User: How can a nanobody cover a site where hydrophobic side chains lie among charged and polar groups, which need partners once water is displaced? The target is a Crinkler effector protein N-terminal domain-containing protein from Gigasporaceae.

Target sequence: MTYLRYVIWIFIITLLYGNVSPAEISLRCLVLIEGHTPSPQSVTIIDISNNRRVDYLKHNIKRKWPSLQKYDPAQIKIYKMMEGITLKKLIILYNNNTQRGTEMSPIDSIAAYFPDSPSDNCENCIDIAVYVRKESNKDEL

Starting nanobody: QVQLQESGGGLVQAGGSLRLSCAASGSISDDSMDTWYRQAPGKQREWVATMVGDTIKLYASSVEGRFTLSRDNAKNTVYLQMNSLKPEDTAVYYCNLLHNFKQYWGQGTQVTVSS

Modelled complex:
């Protein structure tokens, strides 16, 4: 099979199965590592195509923070925040061990949670929280 | 844009006290994060303390119990009260403001603790 035929096949597959236009979205992110104090380094904006799976988002986050490379994917969970959750409120909830959003399943597309960029009518709101546990999940089988 | 000015540094004997100020030029939201860092000569910059709004106050273990954050919202100023100072607290202290997902830095203020 020639290279040209391979390229044509990729193009045809993209046309037939890529019928949903991806949106480039921006997600306001707070990373919360067990035993670590939140700092300006814990906050960022992640630009990503929403046709990616949540697992790819997790990989993107780990690449953005090299210090997260040492953690197993099972130690990292991503939550879509409820509307109106600000940086301050999320830190308070975290310190009180209060659950505050919808866990994003690694196998889902990001678009299942964010079909468009989150609204900017809340300037200091967090769209996703990334929780990192120091321990392996010894209780998970 | 937001500009930060640190002040209140100086020379003090061990066991003494200083109060640092971080004044912001303009209104900042209740959810802004104000962080103090310090850097001694030849060393990496180190986190000291973080304040989010007027209720969340977090400290490095090396300063906990000795340093206290407070805030004057009318002046858009955060204070770091440093008590029981030690020679190892000698550094340039920097204020960082995280506001609307952007970071702003002051130019630093020198703190020198003599034995």
């Amino acid at each position: 099979m020639t290279y040209l035929r391979y390229v044509i096949w990729i193009f045809i597959i993209t046309l037939l199965y890529g019928n949903v236009s991806p949106a480039e979205i921006s997600l306001r992110c707070l990373v919360l590592i067990e035993g670590h104090t939140p700092s300006p380094q814990s906050v960022t904006i992640i630009d990503i195509s929403n046709n990616r799976r949540v697992d790819y988002l997790k990989h993107n986050i780990k690449r953005k923070w090299p210090s997260l490379q040492k953690y197993d994917p099972a130690q990292i969970k991503i939550y879509k925040m409820m509307e109106g959750i600000t940086l301050k409120k999320l830190i308070i909830l975290y310190n009180n061990n209060t659950q505050r959003g919808t866990e994003m399943s690694p196998i889902d597309s990001i678009a299942a949670y964010f079909p468009d960029s989150p609204s900017d009518n809340c300037e200091n709101c967090i769209d996703i929280a990334v929780y990192v546990r120091k321990e392996s999940n010894k209780d998970e089988l | 844009q937001v500009q930060l000015q640190e002040s209140g540094g100086g020379l003090v004997q061990a066991g003494g006290s200083l109060r640092l100020s971080c004044a912001a030029s303009g209104s900042i939201s209740d959810d802004s994060m104000d962080t103090w860092y310090r850097q001694a000569p030849g060393k990496q910059r180190e986190w000291v303390a973080t304040m989010v709004g007027d209720t969340i106050k977090l400290y490095a273990s090396s300063v906990e119990g000795r340093f206290t954050l407070s805030r004057d919202n009318a002046k858009n100023t955060v204070y770091l009260q440093m008590n029981s100072l030690k020679p190892e607290d000698t550094a340039v202290y920097y204020c960082n403001l995280l506001h609307n997902f952007k970071q702003y830095w002051g130019q630093g203020t020198q703190v020198t603790v003599s034995s």

Model: It has to match both shape and polarity. All structures and outcomes here are predictions, with no measurements behind them. Numbering runs sequentially along each chain, not by an antibody scheme. Each trial changes the nanobody and is compared with the baseline, the best design so far.

User: In CDR3, L98 rests against target V43. What does L98→K do?

Model: Predicted affinity is far lower, and no reliable pose emerges. Placing a charge against a hydrophobic patch is probably costly.

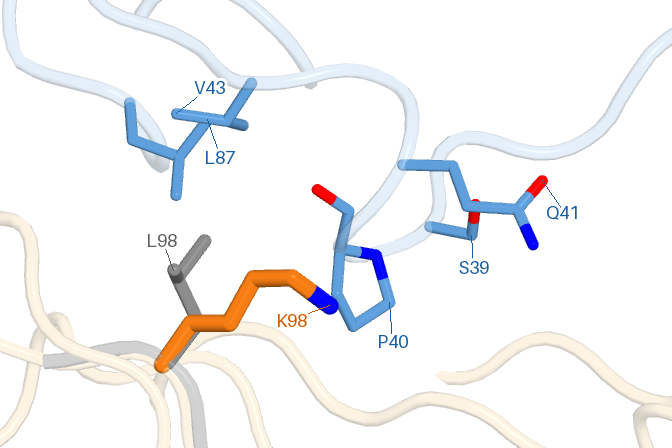
L98→K laid onto the earlier pose, with the old side chain gray, the new one orange and target residues, including P40, V43 and L87, blue. Dashes in these pictures mark polar contacts in a single prediction; a bond that most other predictions lack is treated as absent in the text.

User: And L98→F, at the same contact?

Model: Predicted affinity decreases. The pose is uncertain, but hydrophobicity alone seems insufficient, and a rigid ring may fit less well than leucine.

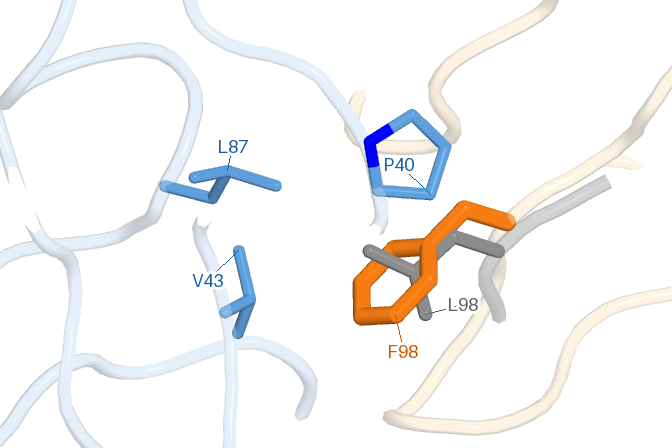
L98→F beside target P40, V43 and L87.

User: T35 in CDR1 sits against target P40. What about T35→Y?

Model: The predicted effect is strongly negative. There is no dependable pose, though tyrosine may be too large for the space.

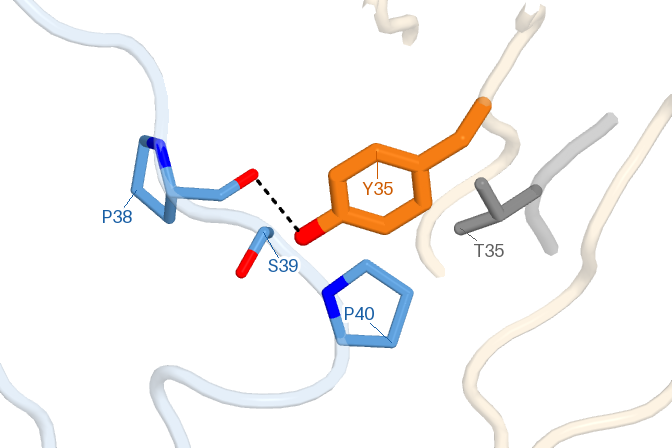
T35→Y with target P38, S39 and P40.

User: S29 in CDR1 hydrogen-bonds to target N124. How does S29→W fare?

Model: Predicted affinity is about the same, so S29 stays. Tryptophan only grazes target E123. Binder D31, H99 and N100 gain contacts with target N124, perhaps offsetting the loss of D30's salt bridge to target K88 and D31's contacts with target T86.

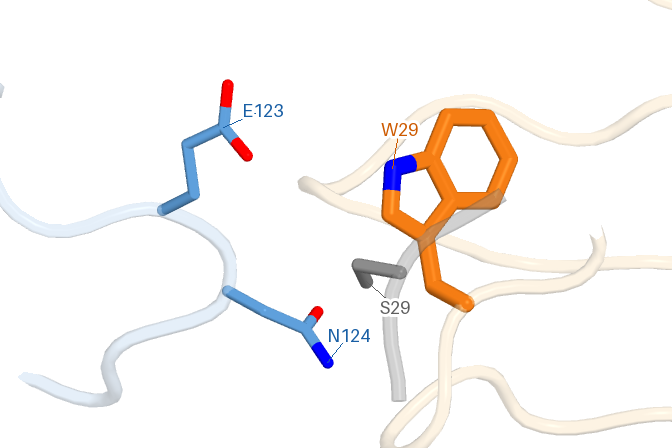
S29→W near target E123 and N124.

User: F101 in CDR3 nestles among target R28, V43, I45, N124, C125 and I126. What follows from F101→G?

Model: It is predicted to diminish binding greatly. No trustworthy pose results, but glycine presumably leaves this pocket empty and loosens the loop.

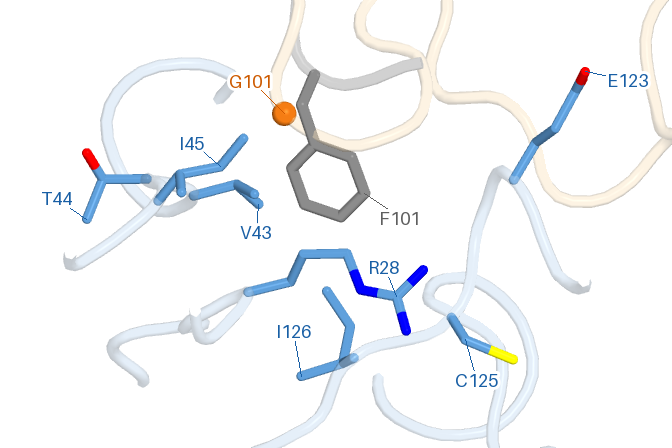
F101→G among target residues including R28, V43, I45 and I126.

User: D54 in CDR2 just brushes target K88. What does D54→R do?

Model: Predicted affinity is lower. With the pose unresolved, repulsion between arginine and that lysine is only a plausible explanation.

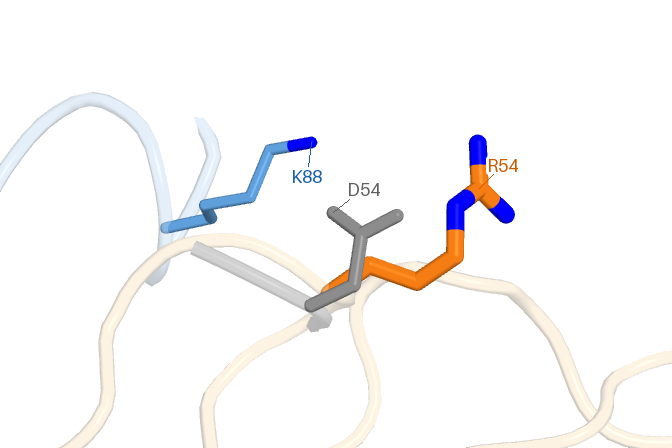
D54→R near target K88.

User: Back at the contact with target P40, what about T35→F?

Model: Predicted affinity decreases, again without a reliable pose. Both aromatic replacements lose ground, suggesting limited room here.

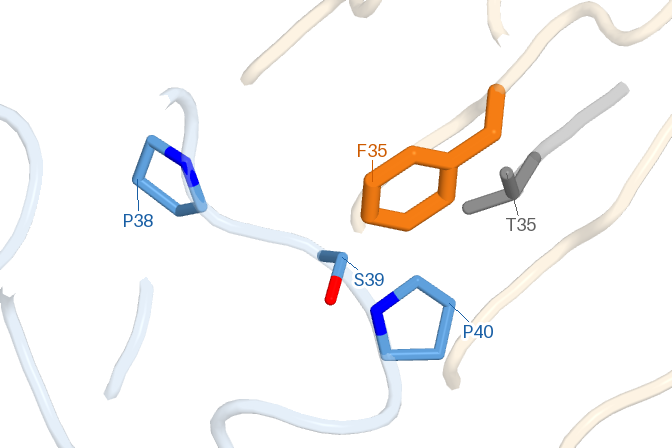
T35→F with target P38, S39 and P40.

User: D34 in CDR1 has no stable contact with the target. Does D34→T matter?

Model: It is predicted to boost binding and joins the baseline. Threonine makes no lasting contact either, but binder T55 and Q103 gain hydrogen bonds to target K88 and Q41, respectively. The benefit may be indirect, with removal of the charge helping the loops settle.

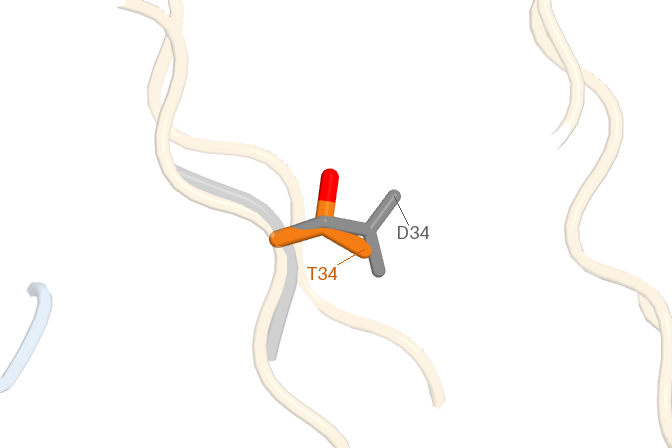
D34→T, with no target residue close enough to draw.

User: T55 in CDR2 now hydrogen-bonds to target K88. What happens with T55→V?

Model: Predicted affinity is essentially unchanged, and T55 stays. Valine lacks the hydroxyl and merely skims the lysine. Binder Q103 loses its bond to target Q41, while binder N100 gains one to target E123, possibly compensating.

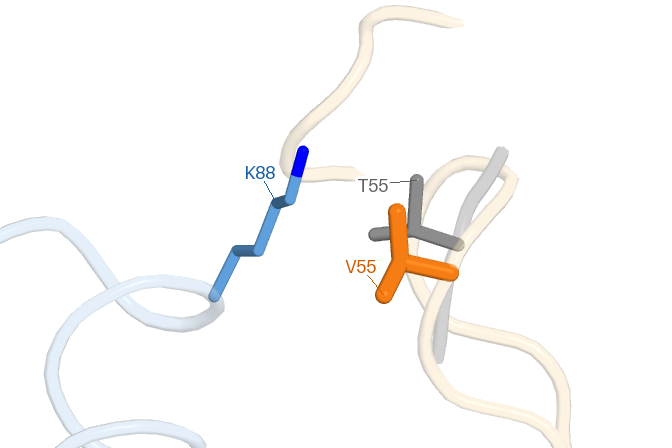
T55→V beside target K88.

User: H99 in CDR3 has no consistent target partner. What about H99→N?

Model: Predicted affinity increases, and the change is carried forward. N99 hydrogen-bonds to target N124, binder N100 bonds to that residue's backbone, and F101 gains contact with target C125, although the T55 and Q103 bonds disappear. Asparagine may help seat CDR3, but its own bond need not be the cause.

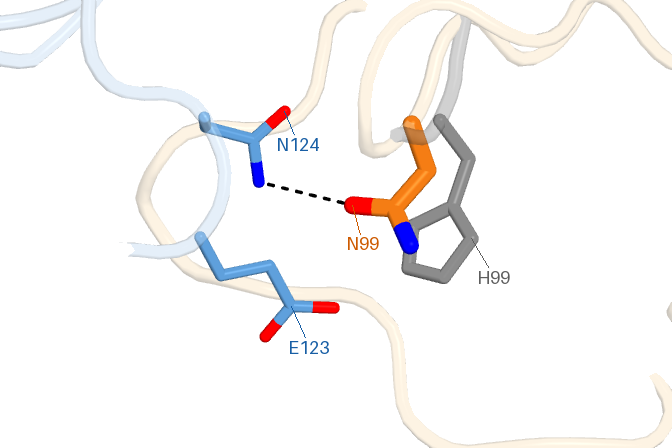
H99→N near target E123 and N124.

User: S32 in CDR1 lightly touches target N124. How does S32→F fare?

Model: Predicted affinity is much lower. The ring still hardly reaches N124, binder D31 stops packing there, and the salt bridge to target K88 passes from binder D30 to D31. The bulk probably disturbs CDR1, despite some new contacts elsewhere.

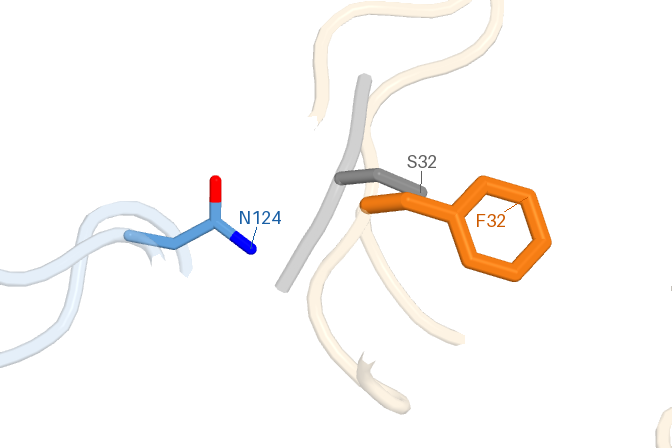
S32→F beside target N124.

User: Binder N99 hydrogen-bonds to target N124. What does N99→S do?

Model: The predicted effect is negative. Serine makes only glancing contact, and binder N100 loses its bond to the target N124 backbone. Serine may favor a different loop arrangement, though those losses alone may not explain the result.

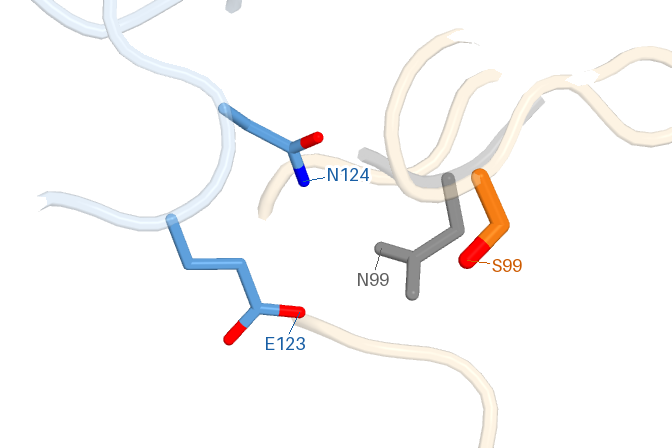
N99→S near target E123 and N124.

User: M33 in CDR1 lies across target P38, S39, P40 and L87. And M33→L?

Model: Predicted affinity decreases sharply. Of those partners, leucine keeps only L87. Methionine's longer, flexible chain seems to follow this surface in a way that a branched one cannot.

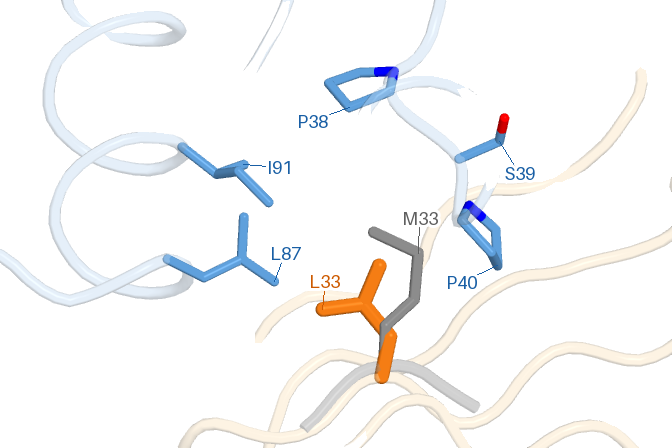
M33→L with target P38, S39, P40, L87 and I91.

User: L58 in CDR2 leans on target T37. What comes of L58→Y?

Model: Predicted affinity is higher, making this the new baseline. Tyrosine keeps target T37, reaches P38 and hydrogen-bonds to N95, while binder V52 gains contact with target I91. The ring likely adds packing while carrying its hydroxyl to a polar partner.

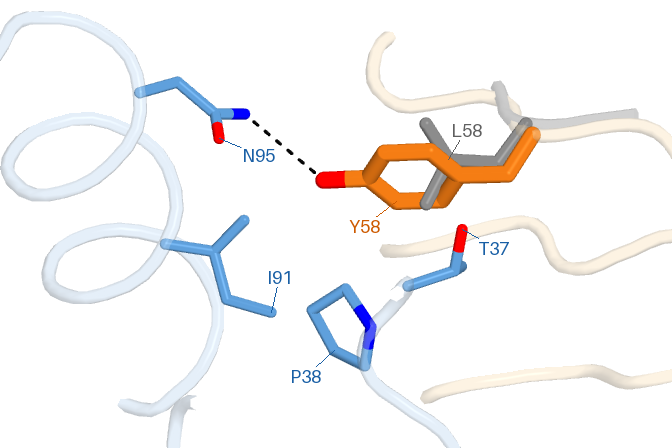
L58→Y with target T37, P38, I91 and N95.

User: Binder D54 has only that faint contact with target K88. What about D54→S?

Model: The predicted effect is strongly negative. Serine has no stable target contact, the pose shifts, and binder S29 loses its bond to target N124. Both replacements remove a negative charge, so aspartate may attract the lysine or support the CDR2 turn. Its direct contact hardly explains so large a loss.

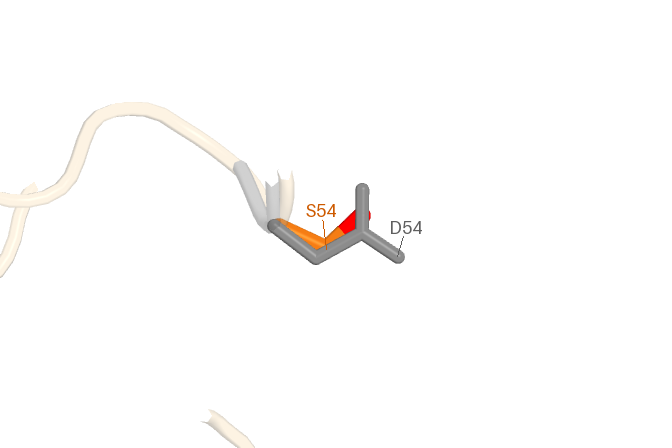
D54→S with the old binder laid onto the new pose and no target residue close enough to draw.

User: V52 in CDR2 presses against target K88 and I91. What does V52→F do?

Model: It is predicted to diminish binding markedly. The ring contacts target P38, L87 and I91, but binder M33 and Y58 both lose contact with P38. It apparently crowds out its own neighbors.

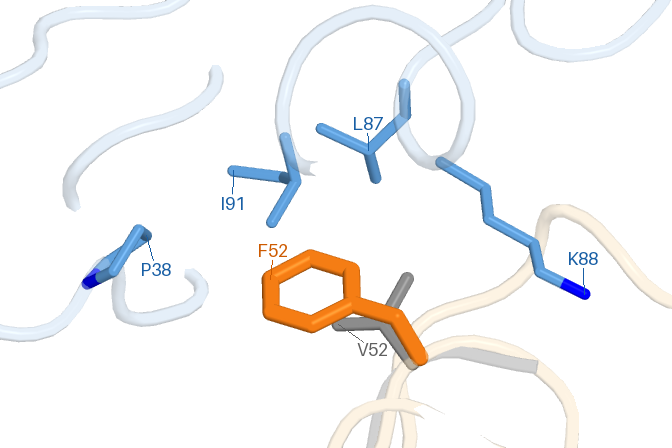
V52→F among target P38, L87, K88 and I91.

User: Binder F101 now touches target R28, V43, T44, I45, N124, C125 and I126. How about F101→A?

Model: Predicted affinity is far lower. Alanine retains only I45, and losses elsewhere include binder D30's salt bridge and Y58's hydrogen bond. Together with the glycine trial, this suggests that the ring anchors the wider interface.

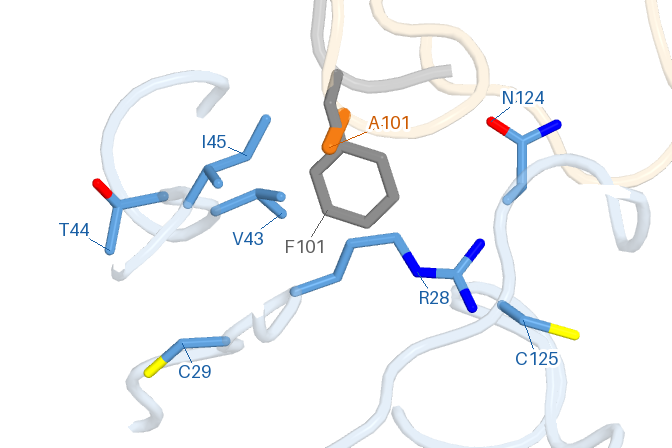
F101→A among target residues including R28, V43, I45 and C125.

User: In the baseline, N99 hydrogen-bonds to target E123 and N124. What happens with N99→A?

Model: The predicted effect is roughly neutral, so N99 stays. Alanine makes no persistent contact, and binder S29 and N100 lose bonds to target N124, but binder D31 and T55 gain bonds to target K88. Asparagine's bonds therefore seem replaceable. The contacts do not clearly explain why alanine is tolerated and serine is not.

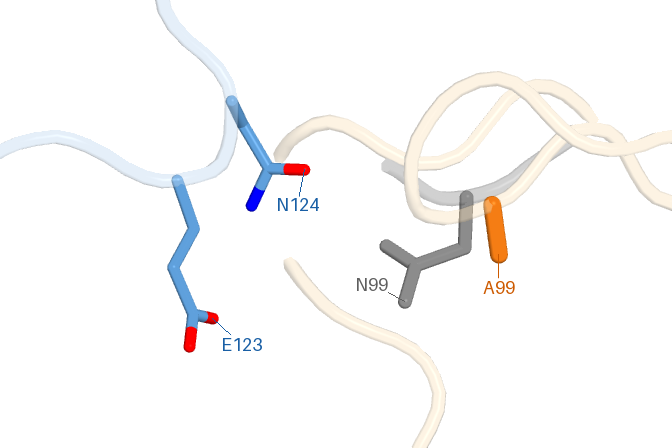
N99→A near target E123 and N124.

User: Which design comes out best overall?

Model: The one carrying D34→T, H99→N and L58→Y. Its predicted affinity is far higher than the starting design's, and its interface is modelled with confidence.

Final sequence: QVQLQESGGGLVQAGGSLRLSCAASGSISDDSMTTWYRQAPGKQREWVATMVGDTIKYYASSVEGRFTLSRDNAKNTVYLQMNSLKPEDTAVYYCNLLNNFKQYWGQGTQVTVSS

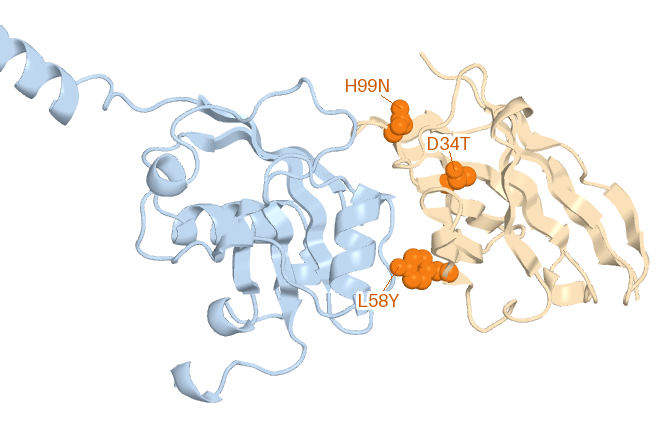
The final complex, with the target pale blue, the binder pale orange and side chains that differ from the start as orange spheres.

User: What does this target want from a binder?

Model: The predictions favor a closely fitted hydrophobic center. Binder F101 supplies an aromatic ring for the pocket around target V43, I45 and I126, and M33 supplies a flexible chain spanning target P38 to P40 and L87. Around them, the predictions favor leucine at binder position 98 and compact side chains at 35 and 52.

At the polar edge, they favor tyrosine at 58 to reach target N95, aspartate at 54 near target K88, and threonine over aspartate at 34, even without direct contact. Asparagine and alanine do about equally well at 99, and positions 29 and 55 tolerate the changes tried. Binder D30 and D31 pair with target K88 and T86 in the model, but no trial tests them directly.

The changes to avoid, by these predictions, are aromatic bulk at 32, 35, 52 or 98, positive charge at 54 or 98, serine at 54 or 99, leucine at 33, and a small residue in place of F101.